Side-chain requirements of a nanobody interface with a DUF2835 protein

The target, a DUF2835 domain-containing protein from a Gammaproteobacteria bacterium, is represented by this sequence: MTRIRFSLSLPAETYRRYYQGQVNMVQVKSLDGQRLRFPASILRPYLSHTGVSGLFELEFDENQRFVSLKRLASA

The starting binder is a nanobody of 117 residues: QVQLQESGGGLVQPGGSLRLSCAASGFTLRLIDMRWYRQAPGEEREFVAFISWDGGSTNYADSVKGRFTISRDNGKNTLYLQMNSLKPEDTAVYFCVAERMIGGPSWGQGTQVTVSS

Here is the predicted structure of the unmutated complex.
């Protein structure tokens, strides 16, 4: 199991304008400096009227399969 | 171990067709954008085709548009390139590229395509 943390703050207008189609990728740098690239759609459970924000954790199994995205803390 | 393995290359006459495959192991293609690149002798690698993680968006270099078709089968963890109406200028080593979720792109070893009379 690999767990990687990143912070994100996407205002609702930014999400609606650029990621609402859900094909578009989010690219961020993890807290430990790794490039992360994933579909915006996996953030949808955390979308609110103010957008998507917080400290997040991606989890992968030993075959680098996506296991989960969890919000650890709100912004 | 993360690996991409291309296959399906070979010698073909002008106007012929080939279907390239790229099998991924050690990671899943689900949620990953994929590309094909090619490199002719003495040339730099050039973009050939793109397919989004869900298959809903594709893009092609102008030189291959209308002749090549990129596709994916996430259940088989495999990327494909159907190449029709092949021309001598399509002669190259073809590489698949995975935009992995962590770190950066991974490249395959390449498969040779030769279009000659």
């Amino acid at each position: 199991m690999t767990r990687i943390r990143f912070s994100l703050s996407l205002p609702a207008e930014t999400y609606r304008r650029y990621y609402q189609g859900q094909v578009n990728m989010v690219q961020v740098k993890s807290l430990d400096g790794q490039r992360l690239r994933f579909p915006a759609s996996i953030l949808r459970p955390y979308l609110s009227h103010t957008g998507v924000s917080g400290l997040f954790e991606l989890e992968f199994d030993e075959n680098q399969r996506f296991v989960s995205l969890k919000r650890l803390a709100s912004a | 171990q993360v690996q991409l393995q291309e296959s399906g290359g070979g010698l073909v006459q002008p106007g012929g067709s080939l279907r390239l495959s790229c099998a991924a192991s050690g990671f899943t293609l689900r949620l990953i954008d994929m590309r094909w690149y090619r490199q002719a002798p003495g040339e730099e690698r050039e973009f050939v085709a793109f397919i989004s993680w869900d298959g809903g968006s594709t893009n092609y270099a102008d030189s291959v548009k209308g002749r090549f078709t990129i596709s994916r089968d996430n259940g088989k963890n495999t990327l494909y390139l159907q190449m029709n109406s092949l021309k001598p200028e399509d002669t190259a080593v073809y590489f698949c590229v995975a935009e992995r979720m962590i770190g950066g792109p991974s490249w395959g070893q390449g498969t040779q395509v030769t279009v000659s009379s």

The site centres on the target strand running from Q34 to P39, with neighbouring strand residues I4, M25 and F60, a helix carrying S41 and I42, and loops at Q22–V23 and E62–F66. The nanobody, numbered sequentially along its chain, lays CDR3 against that strand through backbone hydrogen bonds from R100, M101 and G103. Its CDR1 reaches target M25, R37, P39, R65 and F66, while W53 in CDR2 rests on target V23 and P39. All structures and binding effects described here are computed predictions, not measurements. Each design is compared with its parent, the best sequence up to that point.

T28Y/G103S gives a large predicted loss. In the parent, T28 packs against target R65 and the G103 backbone hydrogen-bonds to that of target R35. The variant has no reliable pose, so either the bulky tyrosine or the added serine side chain could be responsible.

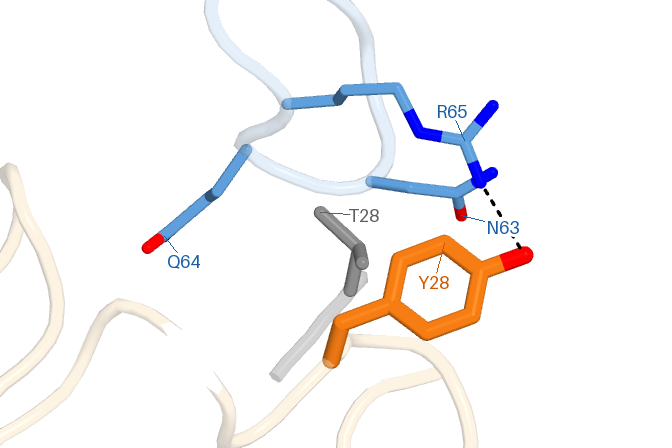
T28Y beside target N63, Q64 and R65, with the old side chain gray, the new one orange and target residues blue, as in the other close-ups. Each close-up shows one of several predicted models, with close polar atoms joined by dashes; some don't hold up in repeat predictions, and the text doesn't count them.

S57T/G103H also brings a large predicted loss, and cannot be docked with confidence. S57 has no stable contact to give up, which directs suspicion toward the histidine: a ring at 103 may obstruct the backbone pairing with target R35.

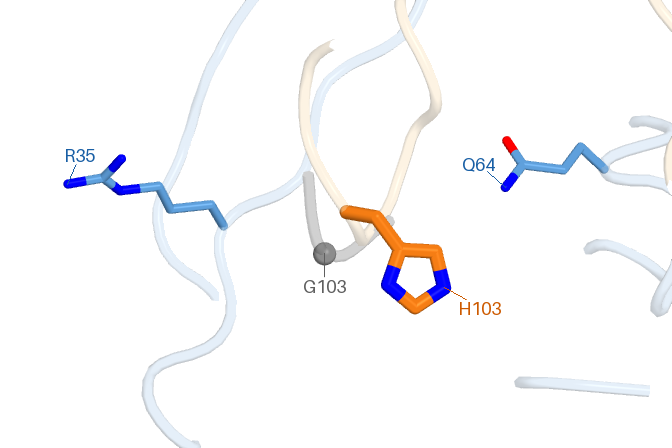
G103H with target R35 and Q64.

L31F/G56S yields a predicted gain and becomes the parent. F31 keeps the leucine's contacts with target P39 and F66 and extends to I42, suggesting that an aromatic ring fills this hydrophobic patch more completely. S56 only grazes target V23. Elsewhere, binder F27 settles against target Q64, and W53 shifts from target V23 to Q22. The phenylalanine is the likelier contributor, although the substitutions are not separated.

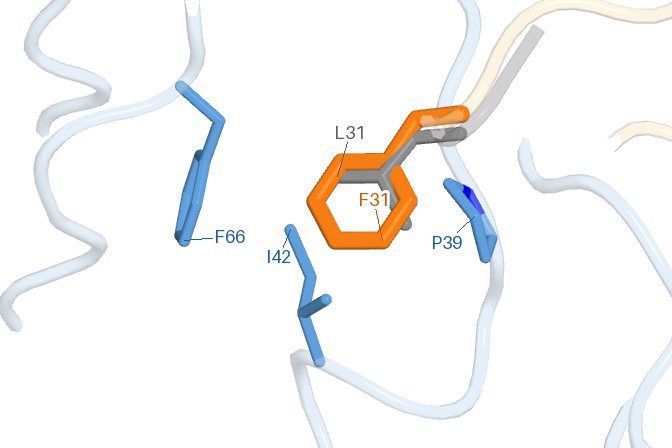
L31F with target P39, I42 and F66.

With F31D/I102D, the predicted loss is large and no dependable pose remains. Both original residues cover nonpolar target surface, F31 at P39, I42 and F66, and I102 at I4 and F60. Aspartate is short and costly to strip of water, so it is plausibly a poor fit at either place.

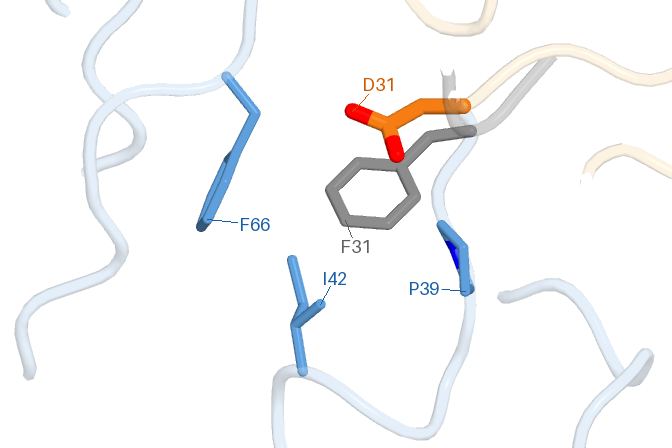
F31D, overlaid on the parent's pose, with target P39, I42 and F66.

T28V/R30S produces a predicted gain, and both substitutions are carried forward. Like the parent's threonine, V28 makes a backbone hydrogen bond with target N63 and packs on R65. R30 has no steady partner, and S30 merely brushes target R65. Such similar contacts do not explain the gain, though valine may suit the aliphatic stem of R65, and removing a nearby positive charge may ease repulsion.

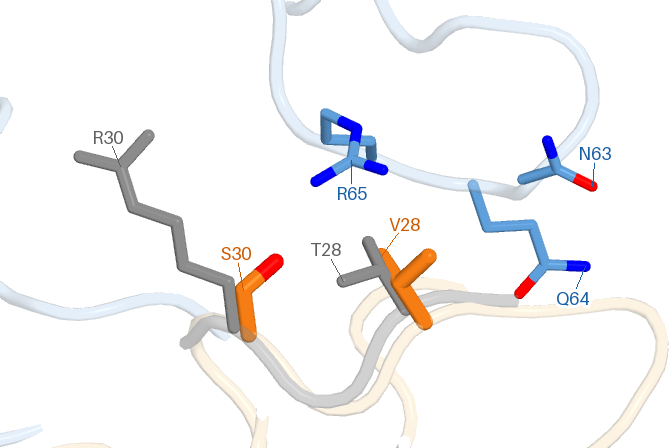
T28V/R30S with target N63, Q64 and R65.

G26E/G104R incurs a large predicted loss, leaving the pose uncertain. Both glycines lie at the rim, G26 just reaching target E62 and N63, and G104 just reaching target R35. Each replacement could bring like charges together, and each removes backbone freedom that its loop may need.

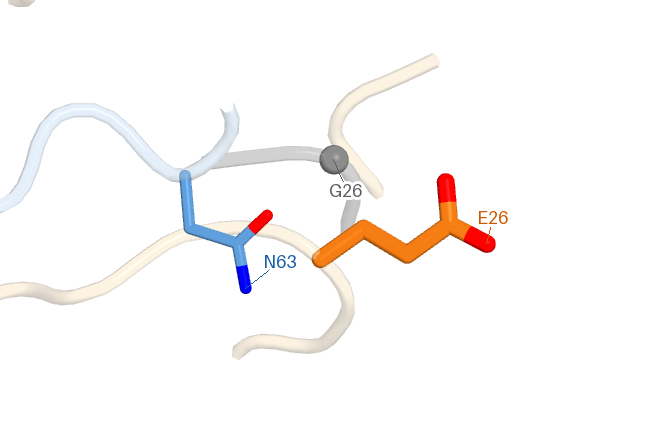
G26E beside target N63.

For W53F/G103R the outcome is a large predicted loss, with no credible complex. The parent's tryptophan packs on target Q22 and P39 and hydrogen-bonds to the Q22 backbone, whereas a phenyl ring is smaller and has no donor. Arginine at 103 adds bulk and positive charge where glycine pairs with target R35. Either could disrupt the fit.

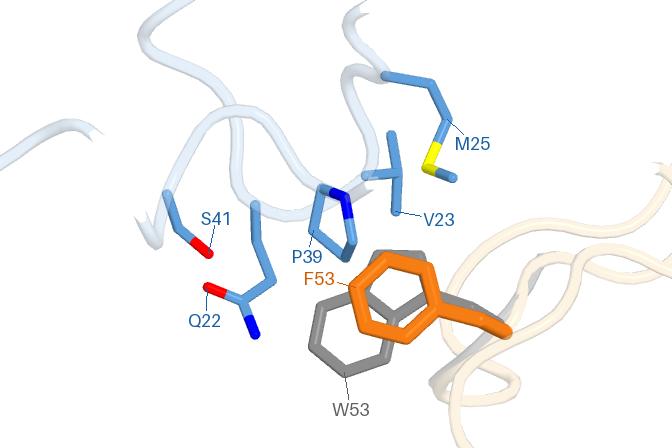
W53F, overlaid on the parent's pose, with target Q22, V23, M25, P39 and S41.

D33E alone gives a predicted gain and joins the parent. Glutamate preserves the salt bridge to target R37 and packs on target M25, a contact the aspartate lacks in the preceding parent. Binder W53 now packs on target V23 and M25, and the binder's own R35 is no longer close to target R37. The extra methylene seems to allow the same charge pairing with better packing and less repulsion.

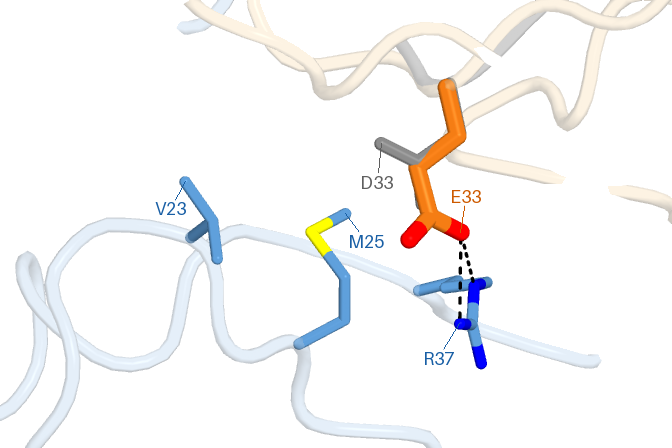
D33E with target V23, M25 and R37.

R100F/G103E leads to a large predicted loss and an unresolved pose. In the parent, R100 hydrogen-bonds to target Q64 and, through its backbone, to target R35. A phenylalanine side chain offers no such bonding. Glutamate at 103 might seem complementary to target R35, but the existing contact there is between backbones, and an opposite charge does not rescue this pair.

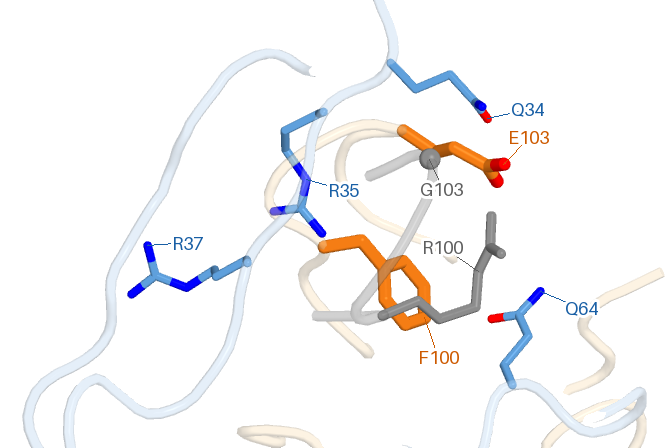
R100F/G103E, overlaid on the parent's pose, with target Q34, R35, R37 and Q64.

A large predicted loss follows F27N/S30R, for which no placement is trustworthy. Asparagine removes the ring that packs on target Q64, while arginine returns a positive charge near target R65. Since earlier parents dock with R30, the missing ring is the stronger suspect.

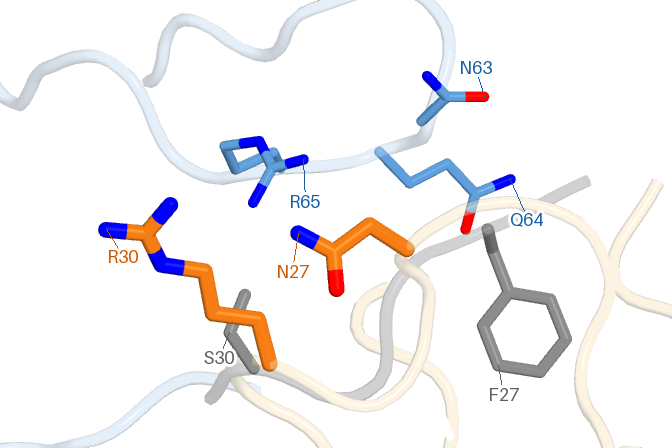
F27N/S30R, overlaid on the parent's pose, with target N63, Q64 and R65.

G103D on its own causes a large predicted loss. The aspartate hydrogen-bonds to target Q64, but the backbone bond to target R35 disappears. Binder F27 and R100 also lose their hold on target Q64, and M101 leaves target F66. Together with the serine, histidine, arginine and glutamate designs, this suggests that any side chain at 103 disturbs the seating of CDR3, whatever its charge. The substitutions paired with those four therefore cannot be judged individually.

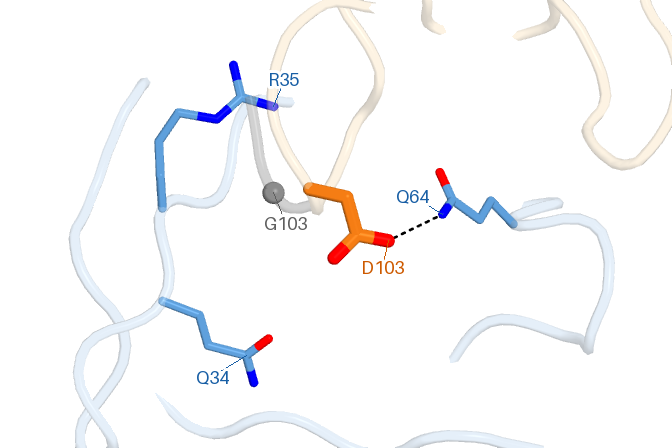
G103D with target Q34, R35 and Q64.

W53L results in a large predicted loss, without a convincing pose. Tryptophan spans target V23, M25 and P39 while bonding to the Q22 backbone. Leucine remains hydrophobic, but probably cannot cover this surface, and its side chain has no hydrogen-bond donor.

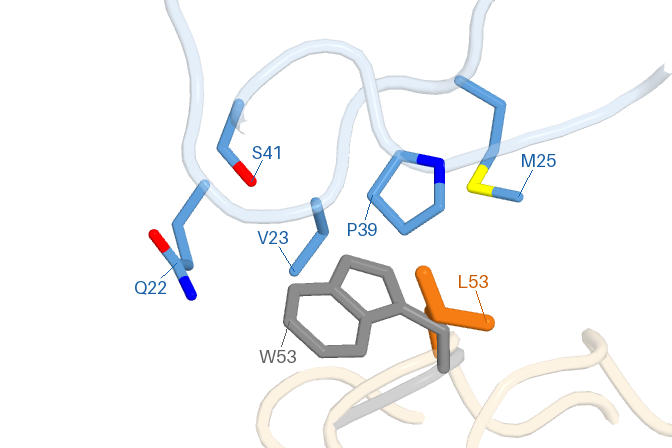
W53L, overlaid on the parent's pose, with target Q22, V23, M25, P39 and S41.

E33D/M101F shows a large predicted loss and no reliable docking. Aspartate undoes the earlier lengthening at 33, yet is compatible with the pose in previous parents. M101 packs on target F60 and F66 and pairs its backbone with target R37, so a rigid ring may fit badly where flexible methionine adapts.

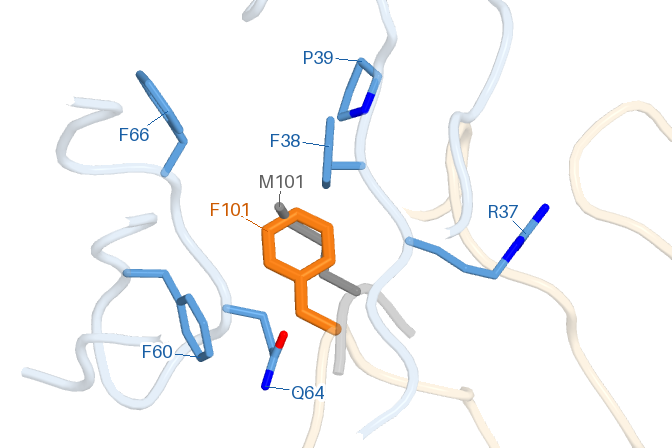
M101F with target R37, F38, P39, F60, Q64 and F66.

S57I/R100E likewise returns a large predicted loss, and its pose is undetermined. S57 only skims target V23, whereas R100 bonds to target R35 and Q64. Glutamate, like phenylalanine, may be unable to replace arginine's long reach and hydrogen-bond donors, but neither substitution at 100 is tested alone.

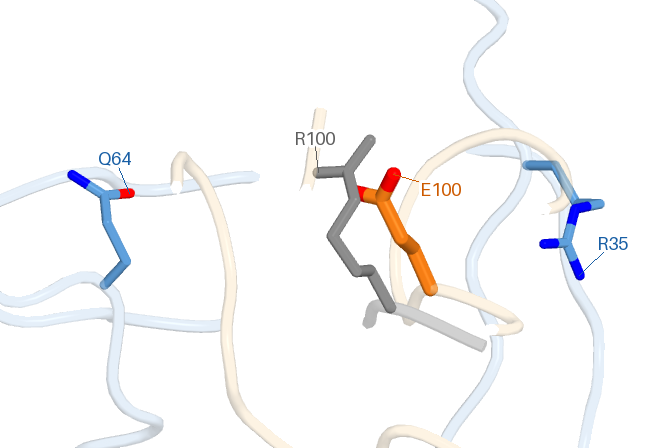
R100E with target R35 and Q64.

F27V/S52G gives a predicted loss, more moderate in size. V27 makes only glancing contact with target N63 and Q64 where the ring packs on Q64, and G52 gives up serine's packing on target V23. CDR3 also rearranges: M101 trades target F66 for F38 and Q64, R100 releases Q64, and G103 loses its bond to target R35. Shrinking these side chains apparently weakens support for the central loop.

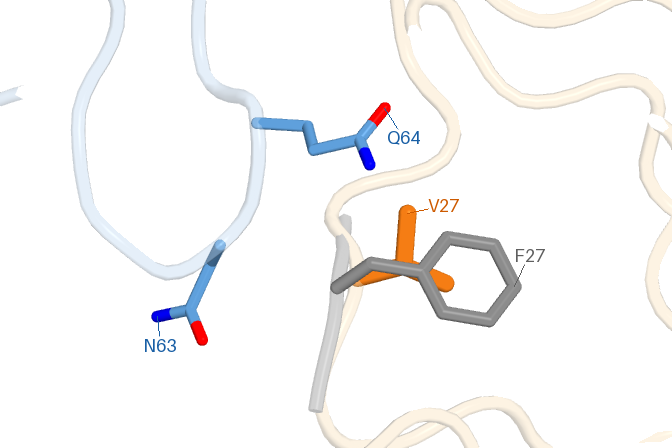
F27V with target N63 and Q64.

S56N leaves predicted binding essentially unchanged, and the parent is kept. Serine's marginal touch on target V23 gives way to no steady contact, implying that it contributes little.

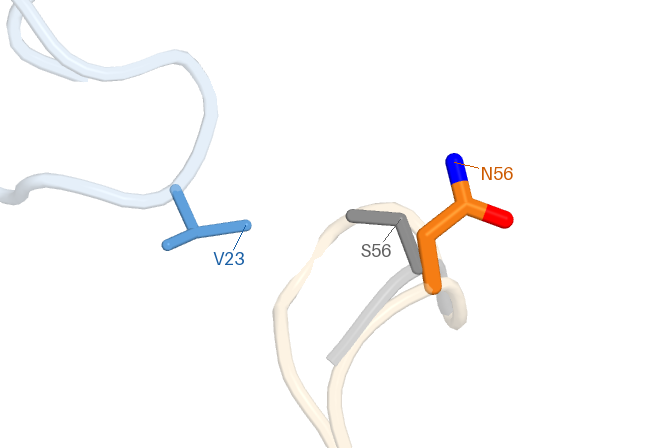
S56N beside target V23.

W53Q brings a large predicted loss. Glutamine still packs on target P39 but loses V23, M25 and the bond to the Q22 backbone. Binder S52 leaves target V23, F27 and R100 leave target Q64, and binder R35 again approaches target R37. New M101 contacts with target F38 and Q64 do not compensate. Read alongside leucine and phenylalanine, this suggests that the site needs the indole's breadth and its donor together.

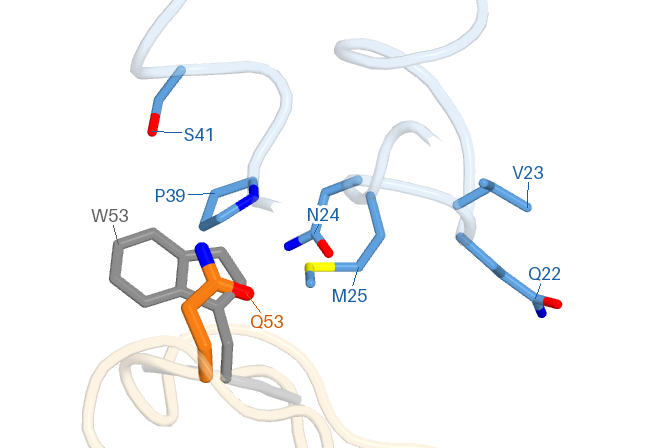
W53Q with target Q22, V23, N24, M25, P39 and S41.

S56T is neutral in the prediction and is not adopted. Threonine grazes target V23 just as serine does, consistent with a peripheral position that accepts small polar residues.

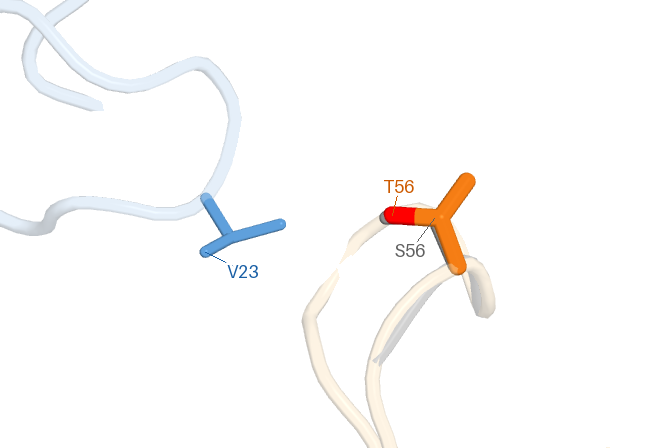
S56T beside target V23.

The best design overall carries T28V/R30S/L31F/D33E/G56S, with a confidently modelled interface and a large predicted gain over the start. Its sequence is: QVQLQESGGGLVQPGGSLRLSCAASGFVLSFIEMRWYRQAPGEEREFVAFISWDGSSTNYADSVKGRFTISRDNGKNTLYLQMNSLKPEDTAVYFCVAERMIGGPSWGQGTQVTVSS

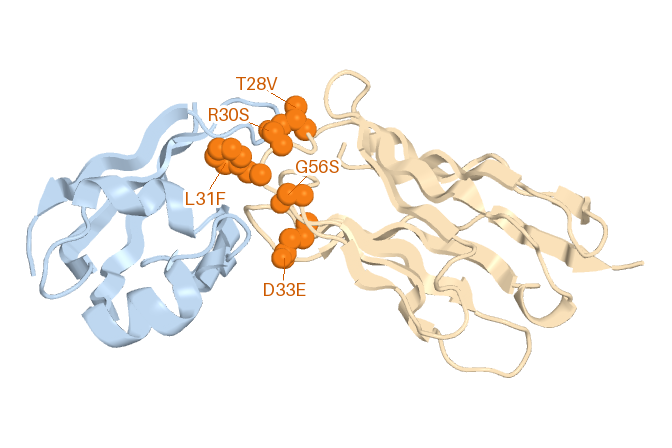
The whole final complex, with the target pale blue, the binder pale orange and side chains that differ from the start as orange spheres.

For this target, the predictions favor a CDR3 that pairs closely with the backbone at target R35 and R37, with glycine at binder position 103. Around that pairing, the preferred design keeps E99 in a salt bridge with target R35, R100 bonded to target Q64, M101 on target F60 and F66, and I102 on target I4 and F60. The evidence for these four is less direct, since E99 is never varied and the others change only in pairs.

Outside CDR3, the clearest predicted preferences are tryptophan at 53, covering target V23, M25 and P39 and bonding to Q22, and glutamate at 33, reaching target R37 across M25. Paired substitutions also support phenylalanine at 31 for the target's P39/I42/F66 patch, phenylalanine at 27 against target Q64, and valine at 28 with serine at 30 beside target R65. Position 56 tolerates serine, threonine or asparagine. The predictions argue against a side chain at 103 or a smaller residue at 53 and, more tentatively, against charges on the hydrophobic patches, trimming positions 27 and 52, or replacing glycines 26 and 104 with charged residues.